The target was a PIN domain-containing protein.

Target sequence: MDLIYLDYNCFQRRFDDTSQIKIQLEALACEEIFLRAEIEQIQLAWSFMHEDETLLCPFPNRMNVAFILSTLCKIRIGPDDKIYECALEYQRKSRITPKDALHLASANFIGADYFLSCDNRLLNQAKRLELEIVISNPVDYIRLEDI

Starting minibinder sequence: MKNLSEEEYEEYSELSFEATLYMHGINPEEAREILKSGDEEKILELIERALENERLKKYRGRLEKFKKFIEKIIEKEK

The predicted pose of the binder on its target:
Amino acid sequence: MDLIYLDYNCFQRRFDDTSQIKIQLEALACEEIFLRAEIEQIQLAWSFMHEDETLLCPFPNRMNVAFILSTLCKIRIGPDDKIYECALEYQRKSRITPKDALHLASANFIGADYFLSCDNRLLNQAKRLELEIVISNPVDYIRLEDI
Amino acid sequence: MKNLSEEEYEEYSELSFEATLYMHGINPEEAREILKSGDEEKILELIERALENERLKKYRGRLEKFKKFIEKIIEKEK
Repeated sequence: MDLIYLDYNCFQRRFDDTSQIKIQLEALACEEIFLRAEIEQIQLAWSFMHEDETLLCPFPNRMNVAFILSTLCKIRIGPDDKIYECALEYQRKSRITPKDALHLASANFIGADYFLSCDNRLLNQAKRLELEIVISNPVDYIRLEDI
Repeated sequence: MKNLSEEEYEEYSELSFEATLYMHGINPEEAREILKSGDEEKILELIERALENERLKKYRGRLEKFKKFIEKIIEKEK
């Protein structure tokens, strides 16, 4: 059973400009991933980073959707000095932002099999870190599982 | 922090997590609680304390940017 850490954009992709086919495909892929979690085919994580991003969000509709989806994320990650230290190391090795580094460090902390994100810049930056975690777009994840 | 545009929300989010990461060796839980509160005055007080901390001097440029962002939001709301 795959253990998957989703970047925050995966919780919110439905609210982006889905008139663009790439964004529409990513939103659908994220919805399929949440369905697989609901039927217990995969495990999803919800970290203090997801919680904090949601609480900072000034858009009630987006905040409510994120909290609803969090109920499908059975692996819970609290703040930890090891996560902060790991995030600083990722920043020393790359130009990854603090927010992205904290997400990736949280995924590392739980030994996630996959880190999925719709942000191509982050995907490229994270791949350069040569992590054990598989770094992928959610569309690509869904395609691999269907093969 | 209730009337942020989408662009302002993204900037606030990035600056907030950056500040939290830099303060992890001091009191990251207090920082997280203040930043989540959205209380601009408490956020400014937090940043000003961080700016006076010698252990954080290499981050002063980024913390000054965060301070200016919050000051801009406070001024906009007047």

All structures and binding effects described here were computed, and none were measured.

Trial 1 made Glu10Gln + Glu14Arg + Arg32Glu in the starting binder. Glu10 and Glu14, on helix 1, both formed salt bridges with target Lys99, while Arg32, on helix 2, lay against target Phe48 and paired with target Asp52. When these mutations were introduced, predicted binding declined sharply. The variant could not be placed on the target with any confidence. Charge was the likely problem, since one salt bridge was removed and two became potential repulsions, though the three effects could not be separated. The starting design remained the incumbent.

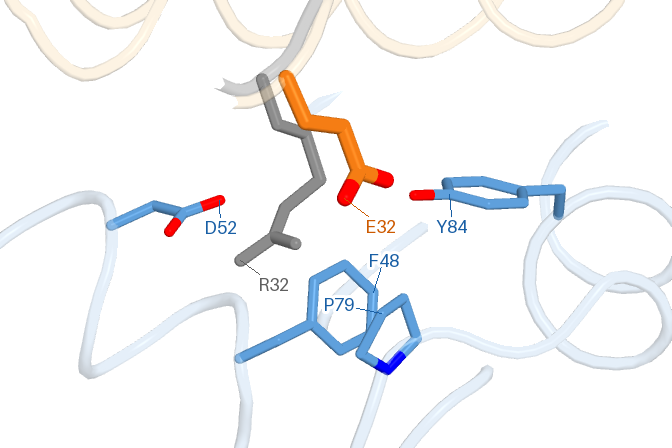
Arg32Glu laid onto the earlier design's pose near target Phe48 and Asp52, with the old side chain in gray, the new one in orange and target residues in blue. In every panel, a dashed line is a polar contact in that particular model; the text counts only contacts that most of the models share.

Trial 2 was Phe17Asp + His24Tyr + Glu29Trp. On helix 1, Phe17 covered target Met49, Asp52, Glu53, Leu56, Lys99 and Leu102, and His24 touched target Tyr84 and Leu88. Glu29, on helix 2, only grazed target Pro79. The set was predicted to make a much looser binder than the incumbent. Tyr24 gained hydrogen bonds to target Asp81 and Trp29 spread over target Pro79, Asp80, Asp81 and Tyr84, but Asp17 reached only target Lys99. Putting a carboxylate near the target's acidic Asp52 and Glu53 may have cost more than the new aromatic contacts returned.

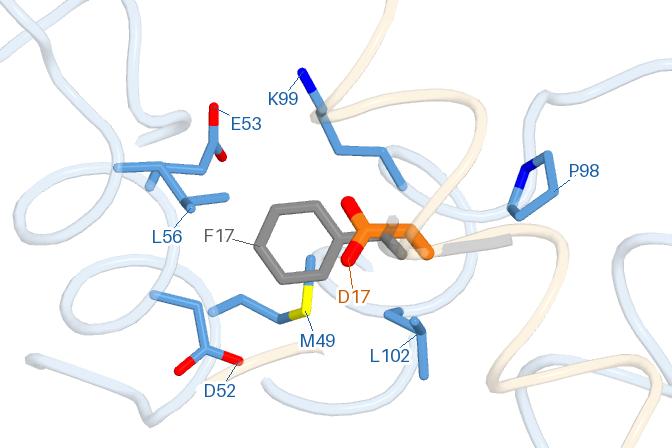
Phe17Asp among target Met49, Asp52, Glu53, Leu56 and Lys99.

Trial 3 combined Tyr9Glu + Glu14Ile on helix 1. Tyr9 hydrogen-bonded to the backbone of target Glu53 and rested on the target stretch from Leu56 to Phe59, and Glu14 paired with target Lys99. The variant's affinity was estimated to be far lower than the incumbent's. No reliable bound arrangement emerged, so there were no new contacts to inspect. Presumably glutamate was a poor substitute for a ring on that largely nonpolar patch, and isoleucine could not keep the salt bridge.

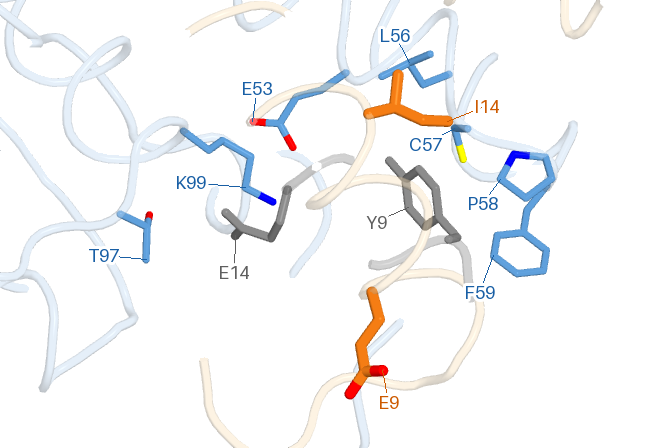
Tyr9Glu + Glu14Ile laid onto the earlier design's pose, with target Glu53, Leu56, Pro58, Phe59 and Lys99.

Trial 4 tried Ser5Leu + Leu21Phe. Ser5, in the loop before helix 1, brushed target Phe59, while Leu21, on the helix, sat among target Tyr84, Ala87, Leu88, Pro98 and Leu102. Set against the incumbent, the variant was predicted to bind much more weakly. It too lacked a trustworthy pose. One plausible reading was that the hydrophobic pocket suited leucine better than a larger, rigid ring, although Ser5Leu could have contributed.

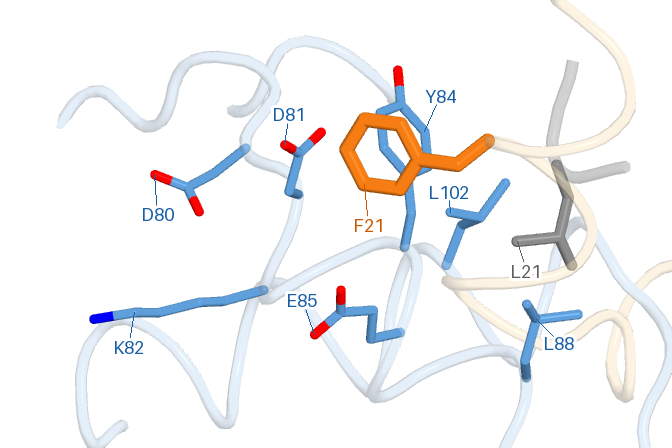
Leu21Phe laid onto the earlier design's pose, near target Tyr84, Leu88 and Leu102.

Trial 5 was the single mutation Thr20Asn, at a helix 1 position that leaned on target Tyr84. When it was introduced into the incumbent, predicted binding improved. Asn20 formed a hydrogen bond with that tyrosine where threonine had offered only packing. A tyrosine hydroxyl can both donate and accept hydrogen bonds, and the short amide probably gave it a well-placed partner. Thr20Asn was carried forward as the new incumbent.

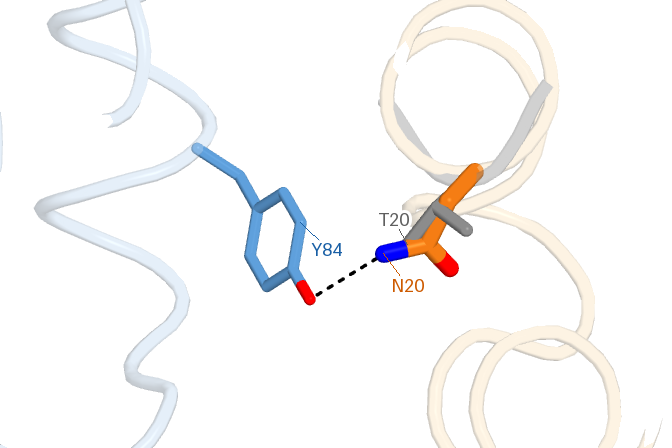
Thr20Asn beside target Tyr84.

Trial 6 made Ser13Arg + Leu21Phe. Ser13, on helix 1, hydrogen-bonded to target Lys99, and Leu21 filled the pocket between target Tyr84 and Pro98. The pair was expected to loosen binding greatly relative to the incumbent. Arg13 formed a salt bridge with target Glu53 but also brought its positive charge close to target Lys99. Phe21 picked up target Gln91 and lost target Tyr84. Elsewhere, binder Phe17 came off target Leu102 and binder Arg32 off target Phe48, suggesting that the two bulkier residues disturbed the surrounding fit.

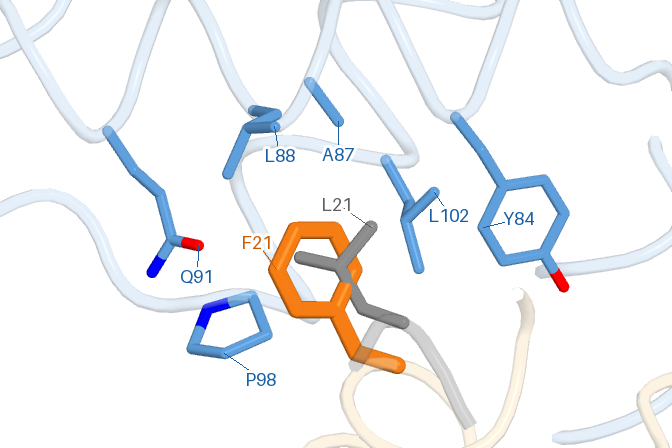
Leu21Phe among target Tyr84, Ala87, Leu88, Gln91, Pro98 and Leu102.

Trial 7 was Tyr12His + Glu18Arg, both on helix 1, where Tyr12 lay against target Leu56 and Glu18 against target Pro98. The variant's estimated affinity was far below the incumbent's. The binder adopted a different pose, in which neither new residue held a consistent contact. The original side chains may have helped keep the helix in register, but the rearrangement obscured which mutation mattered more.

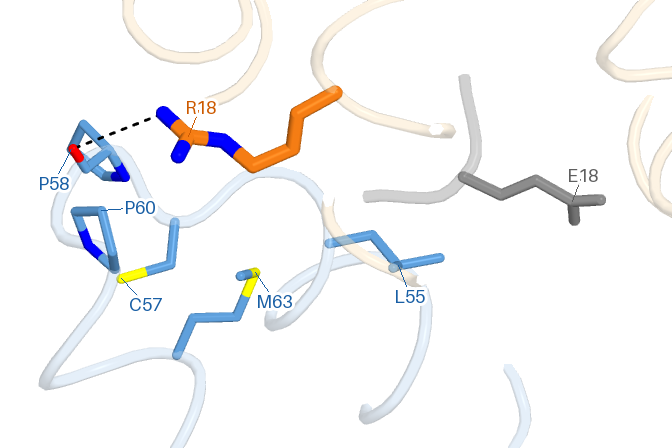
Glu18Arg with the old binder laid onto the new pose, near target Leu55, Cys57, Pro58, Pro60 and Met63.

Trial 8 combined Phe17Ile + Asn20Gln + Lys36Arg. Phe17 spanned the patch around target Met49 and Lys99, Asn20 bonded to target Tyr84, and Lys36, on helix 2, rested on target Asp52 and Leu55. Compared with the incumbent, the variant was computed to bind more weakly. Gln20 kept the hydrogen bond and Arg36 formed salt bridges with target Glu51 and Asp52. However, Ile17 touched only target Met49 and Lys99, and binder Ser13 lost its bond to that lysine. The trouble plausibly lay around position 17, where a beta-branched side chain may have fitted awkwardly.

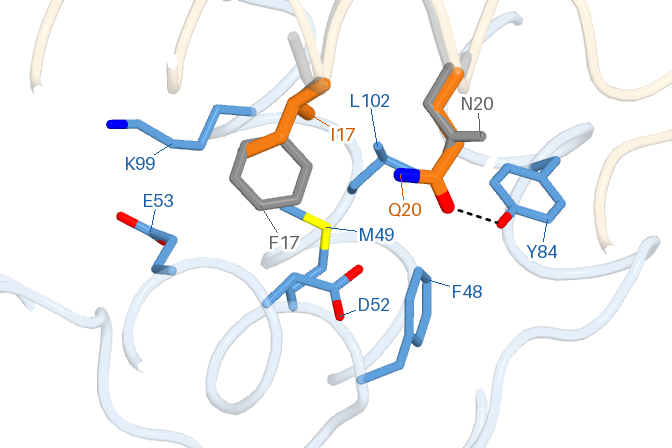
Phe17Ile + Asn20Gln with target Met49, Asp52, Tyr84 and Lys99.

Trial 9 tried Glu14Pro + Ser16Asp in the middle of helix 1. Glu14 was salt-bridged to target Lys99, and Ser16 made only glancing contact with target Leu56. With these mutations in the incumbent, modelled binding fell steeply. The pose changed, leaving Pro14 without a stable contact and placing Asp16 against target Pro98, hydrogen-bonded to the backbone of target Lys99. Proline lacks the backbone NH that a helix relies on, so it likely distorted the main binding helix as well as removing a salt bridge.

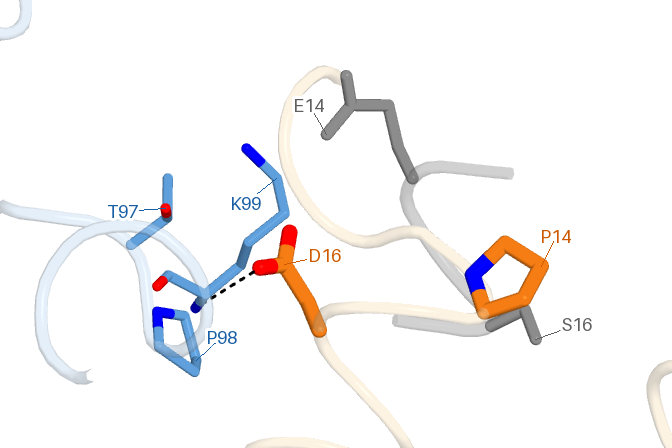
Glu14Pro + Ser16Asp with the old binder laid onto the new pose, beside target Thr97, Pro98 and Lys99.

Trial 10 was Phe17Met + Leu21Ile. The old residues sat a helical turn apart, Phe17 on the patch around target Met49 and Leu21 in the adjoining pocket. The mutations were predicted to make a far looser binder than the incumbent. Met17 retained target Met49, Asp52 and Lys99, while Ile21 retained target Leu88, Pro98 and Leu102 but no longer reached target Tyr84 or Ala87. Both replacements were hydrophobic, so shape was the likelier issue. Isoleucine branches closer to the backbone than leucine and may have left part of the pocket unfilled.

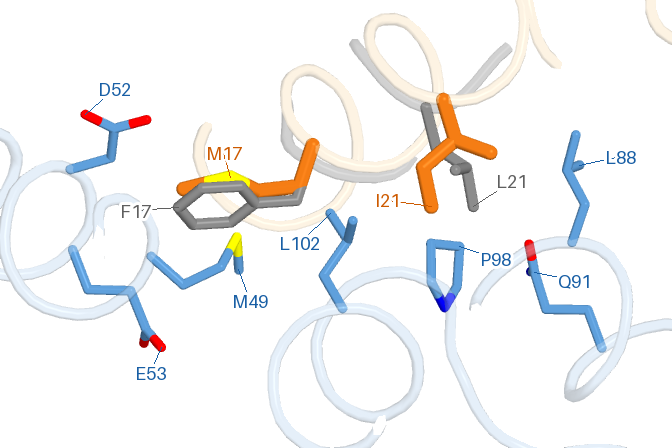
Phe17Met + Leu21Ile with target Met49, Asp52, Leu88, Pro98 and Leu102.

Trial 11 made Ser13His + Lys36Phe, replacing the serine bonded to target Lys99 and the lysine lying on target Asp52 and Leu55. The variant's affinity was estimated to be lower than the incumbent's. His13 touched target Leu56 and Lys99 without the hydrogen bond, and Phe36 touched target Asp52 and Leu56. Further along, binder Glu6 lost its salt bridge to target Arg62, and binder Tyr9 shifted its backbone partner from target Glu53 to Leu56. The added ring packing apparently did not repay the lost polar interactions.

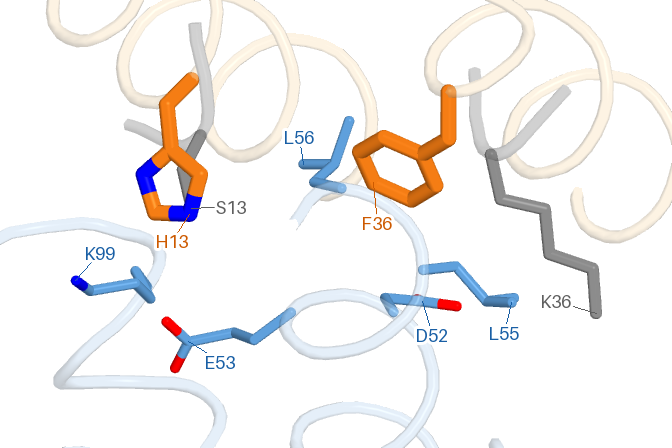
Ser13His + Lys36Phe near target Asp52, Glu53, Leu55, Leu56 and Lys99.

Trial 12 was Lys36Arg + Lys78Gln. Lys36 again started on target Asp52 and Leu55, while Lys78, at the binder's C terminus, had no lasting target contact. Against the incumbent, this variant was predicted to bind more tightly. Arg36 formed salt bridges with both target Glu51 and Asp52, and Gln78 stayed off the interface. A broad guanidinium group can engage neighbouring carboxylates, making arginine the likelier source of the gain, although it was not tested alone. In trial 8, its companions had presumably outweighed any such benefit. Both mutations joined Thr20Asn in the incumbent.

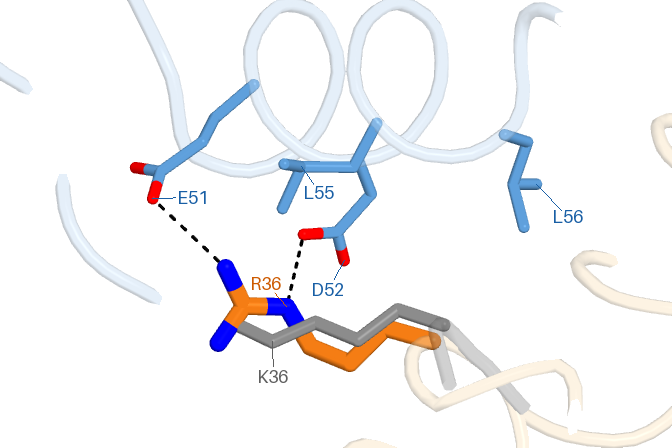
Lys36Arg beside target Glu51, Asp52, Leu55 and Leu56.

Trial 13 introduced Arg36His alone, at the residue now bridging target Glu51 and Asp52. When it went into the incumbent, predicted binding declined. His36 hydrogen-bonded to target Asp52 and touched target Leu56, but both salt bridges disappeared, as did the contact between binder Phe17 and target Leu102. Histidine is shorter and mostly neutral, so this comparison suggested that the acidic pair preferred a long, positively charged partner.

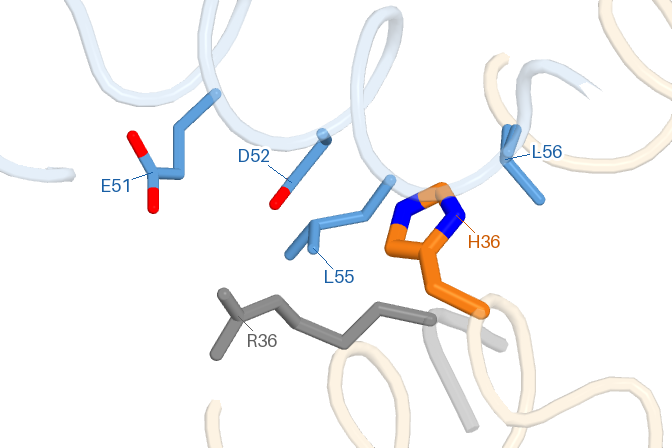
Arg36His with target Glu51, Asp52, Leu55 and Leu56.

Trial 14 combined Tyr22Leu + His24Leu + Arg36Val. On helix 1, Tyr22 skimmed target Gln91 and Pro98 and His24 rested on target Asp81 and Tyr84, while Arg36 held the target's acidic pair. The set was expected to make a much looser binder than the incumbent. Leu22 had no persistent contact, Leu24 lay on target Tyr84 and Glu85, and Val36 touched target Asp52 and Leu55. Binder Leu21 also lost target Leu102. Placing nonpolar groups beside carboxylates while giving up the salt bridges probably explained much of the drop.

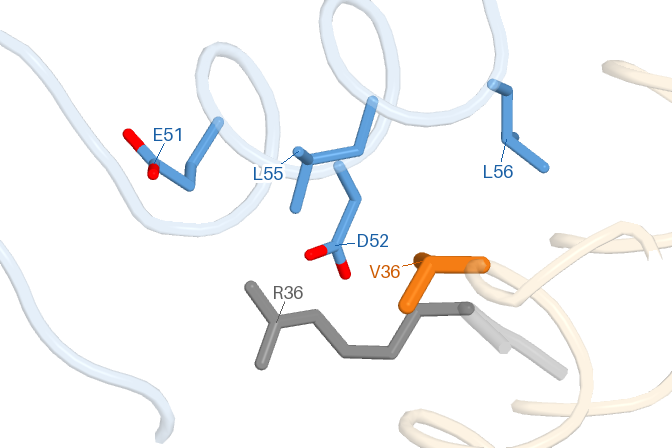
Arg36Val near target Glu51, Asp52, Leu55 and Leu56.

Trial 15 was Glu6Trp, at the start of helix 1, where the glutamate touched target Phe59 and paired with target Arg62. The variant's affinity was estimated to be close to the incumbent's. Trp6 lay against both target residues, trading the salt bridge for packing. Binder Glu10 and Ser13 lost their polar links to target Lys99, and binder Phe17 lost target Leu56. The gains and losses may have roughly cancelled, and the incumbent was kept.

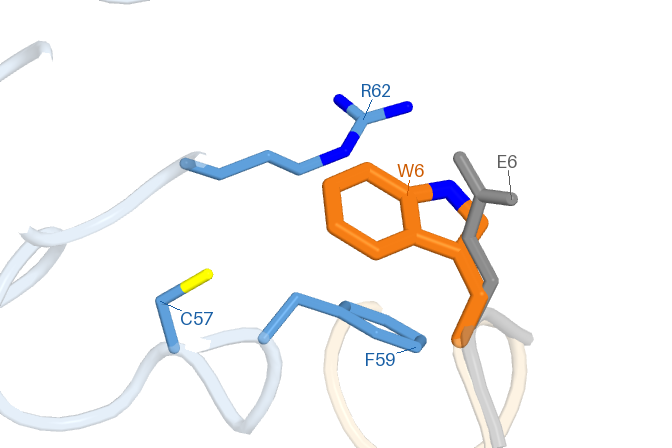
Glu6Trp beside target Cys57, Phe59 and Arg62.

Trial 16 made Ser13Thr + Phe17Ala + Pro28Gly. Ser13 bonded to target Lys99, and Phe17 covered target Met49, Asp52, Glu53, Leu56, Lys99 and Leu102. Pro28, in the loop after helix 1, had no consistent contact in the incumbent. In this comparison, the variant was predicted to bind more tightly. Thr13 kept the hydrogen bond and added packing against target Glu53, Ala17 touched only target Lys99, and Gly28 stayed clear. Binder Leu4, Asn20 and Leu21 gained packing on target Pro58, Tyr84 and Gln91, respectively, while binder Glu10 lost its salt bridge and His24 its packing on target Asp81.

Shrinking position 17 may have let the helix settle more closely, in a way that aspartate, isoleucine and methionine had not. Lost phenylalanine contacts alone were therefore an inadequate explanation for the earlier declines. Threonine or a more flexible loop could equally have helped, and all three mutations were carried forward.

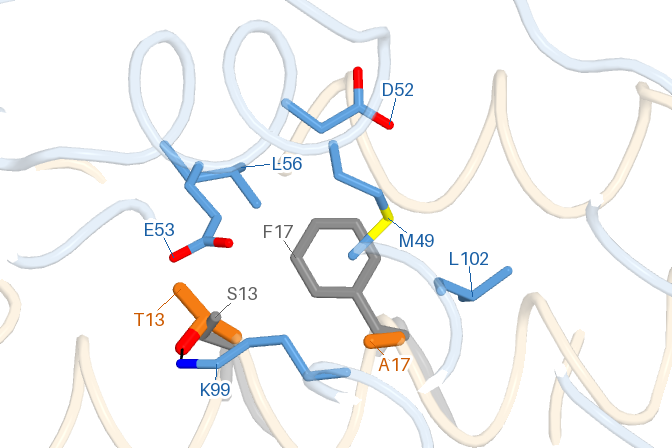
Ser13Thr + Phe17Ala among target Met49, Asp52, Glu53, Leu56, Lys99 and Leu102.

That variant was the best overall, carrying Ser13Thr + Phe17Ala + Thr20Asn + Pro28Gly + Lys36Arg + Lys78Gln. Its interface was modelled with confidence, and its predicted binding was far better than that of the starting design.

Final sequence: MKNLSEEEYEEYTELSAEANLYMHGINGEEAREILRSGDEEKILELIERALENERLKKYRGRLEKFKKFIEKIIEKEQ

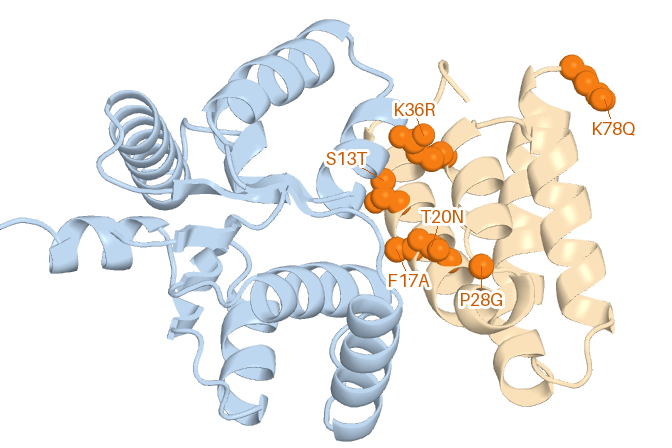
The whole final complex, with the target in pale blue, the binder in pale orange and the side chains that differ from the start as orange spheres.

Taken together, the predictions favored a binder that laid helix 1 across two nonpolar areas, with Tyr9 and Tyr12 around target Leu56 and Leu21 in the pocket lined by target Tyr84, Leu88, Pro98 and Leu102. Between them, target Lys99 was best served by a small hydroxyl residue at binder position 13 and glutamate at 14, with alanine at 17 working alongside Thr13 and Gly28. The clearest evidence, from single mutations, supported asparagine at 20 to hydrogen-bond with target Tyr84 and arginine at 36 to pair with target Glu51 and Asp52. Binder Arg32 supplied further positive charge at that acidic patch, and position 6 accepted either glutamate or tryptophan.

The predictions disfavored variants with acidic residues at binder positions 9, 17 or 32, bulky residues at 13, phenylalanine or isoleucine at 21, or no positive charge at 36. The same went for replacing Glu14, including with proline, and for changing Tyr12 and Glu18 together. Most of those warnings came from combined mutations, so they applied more firmly to the combinations than to any one residue.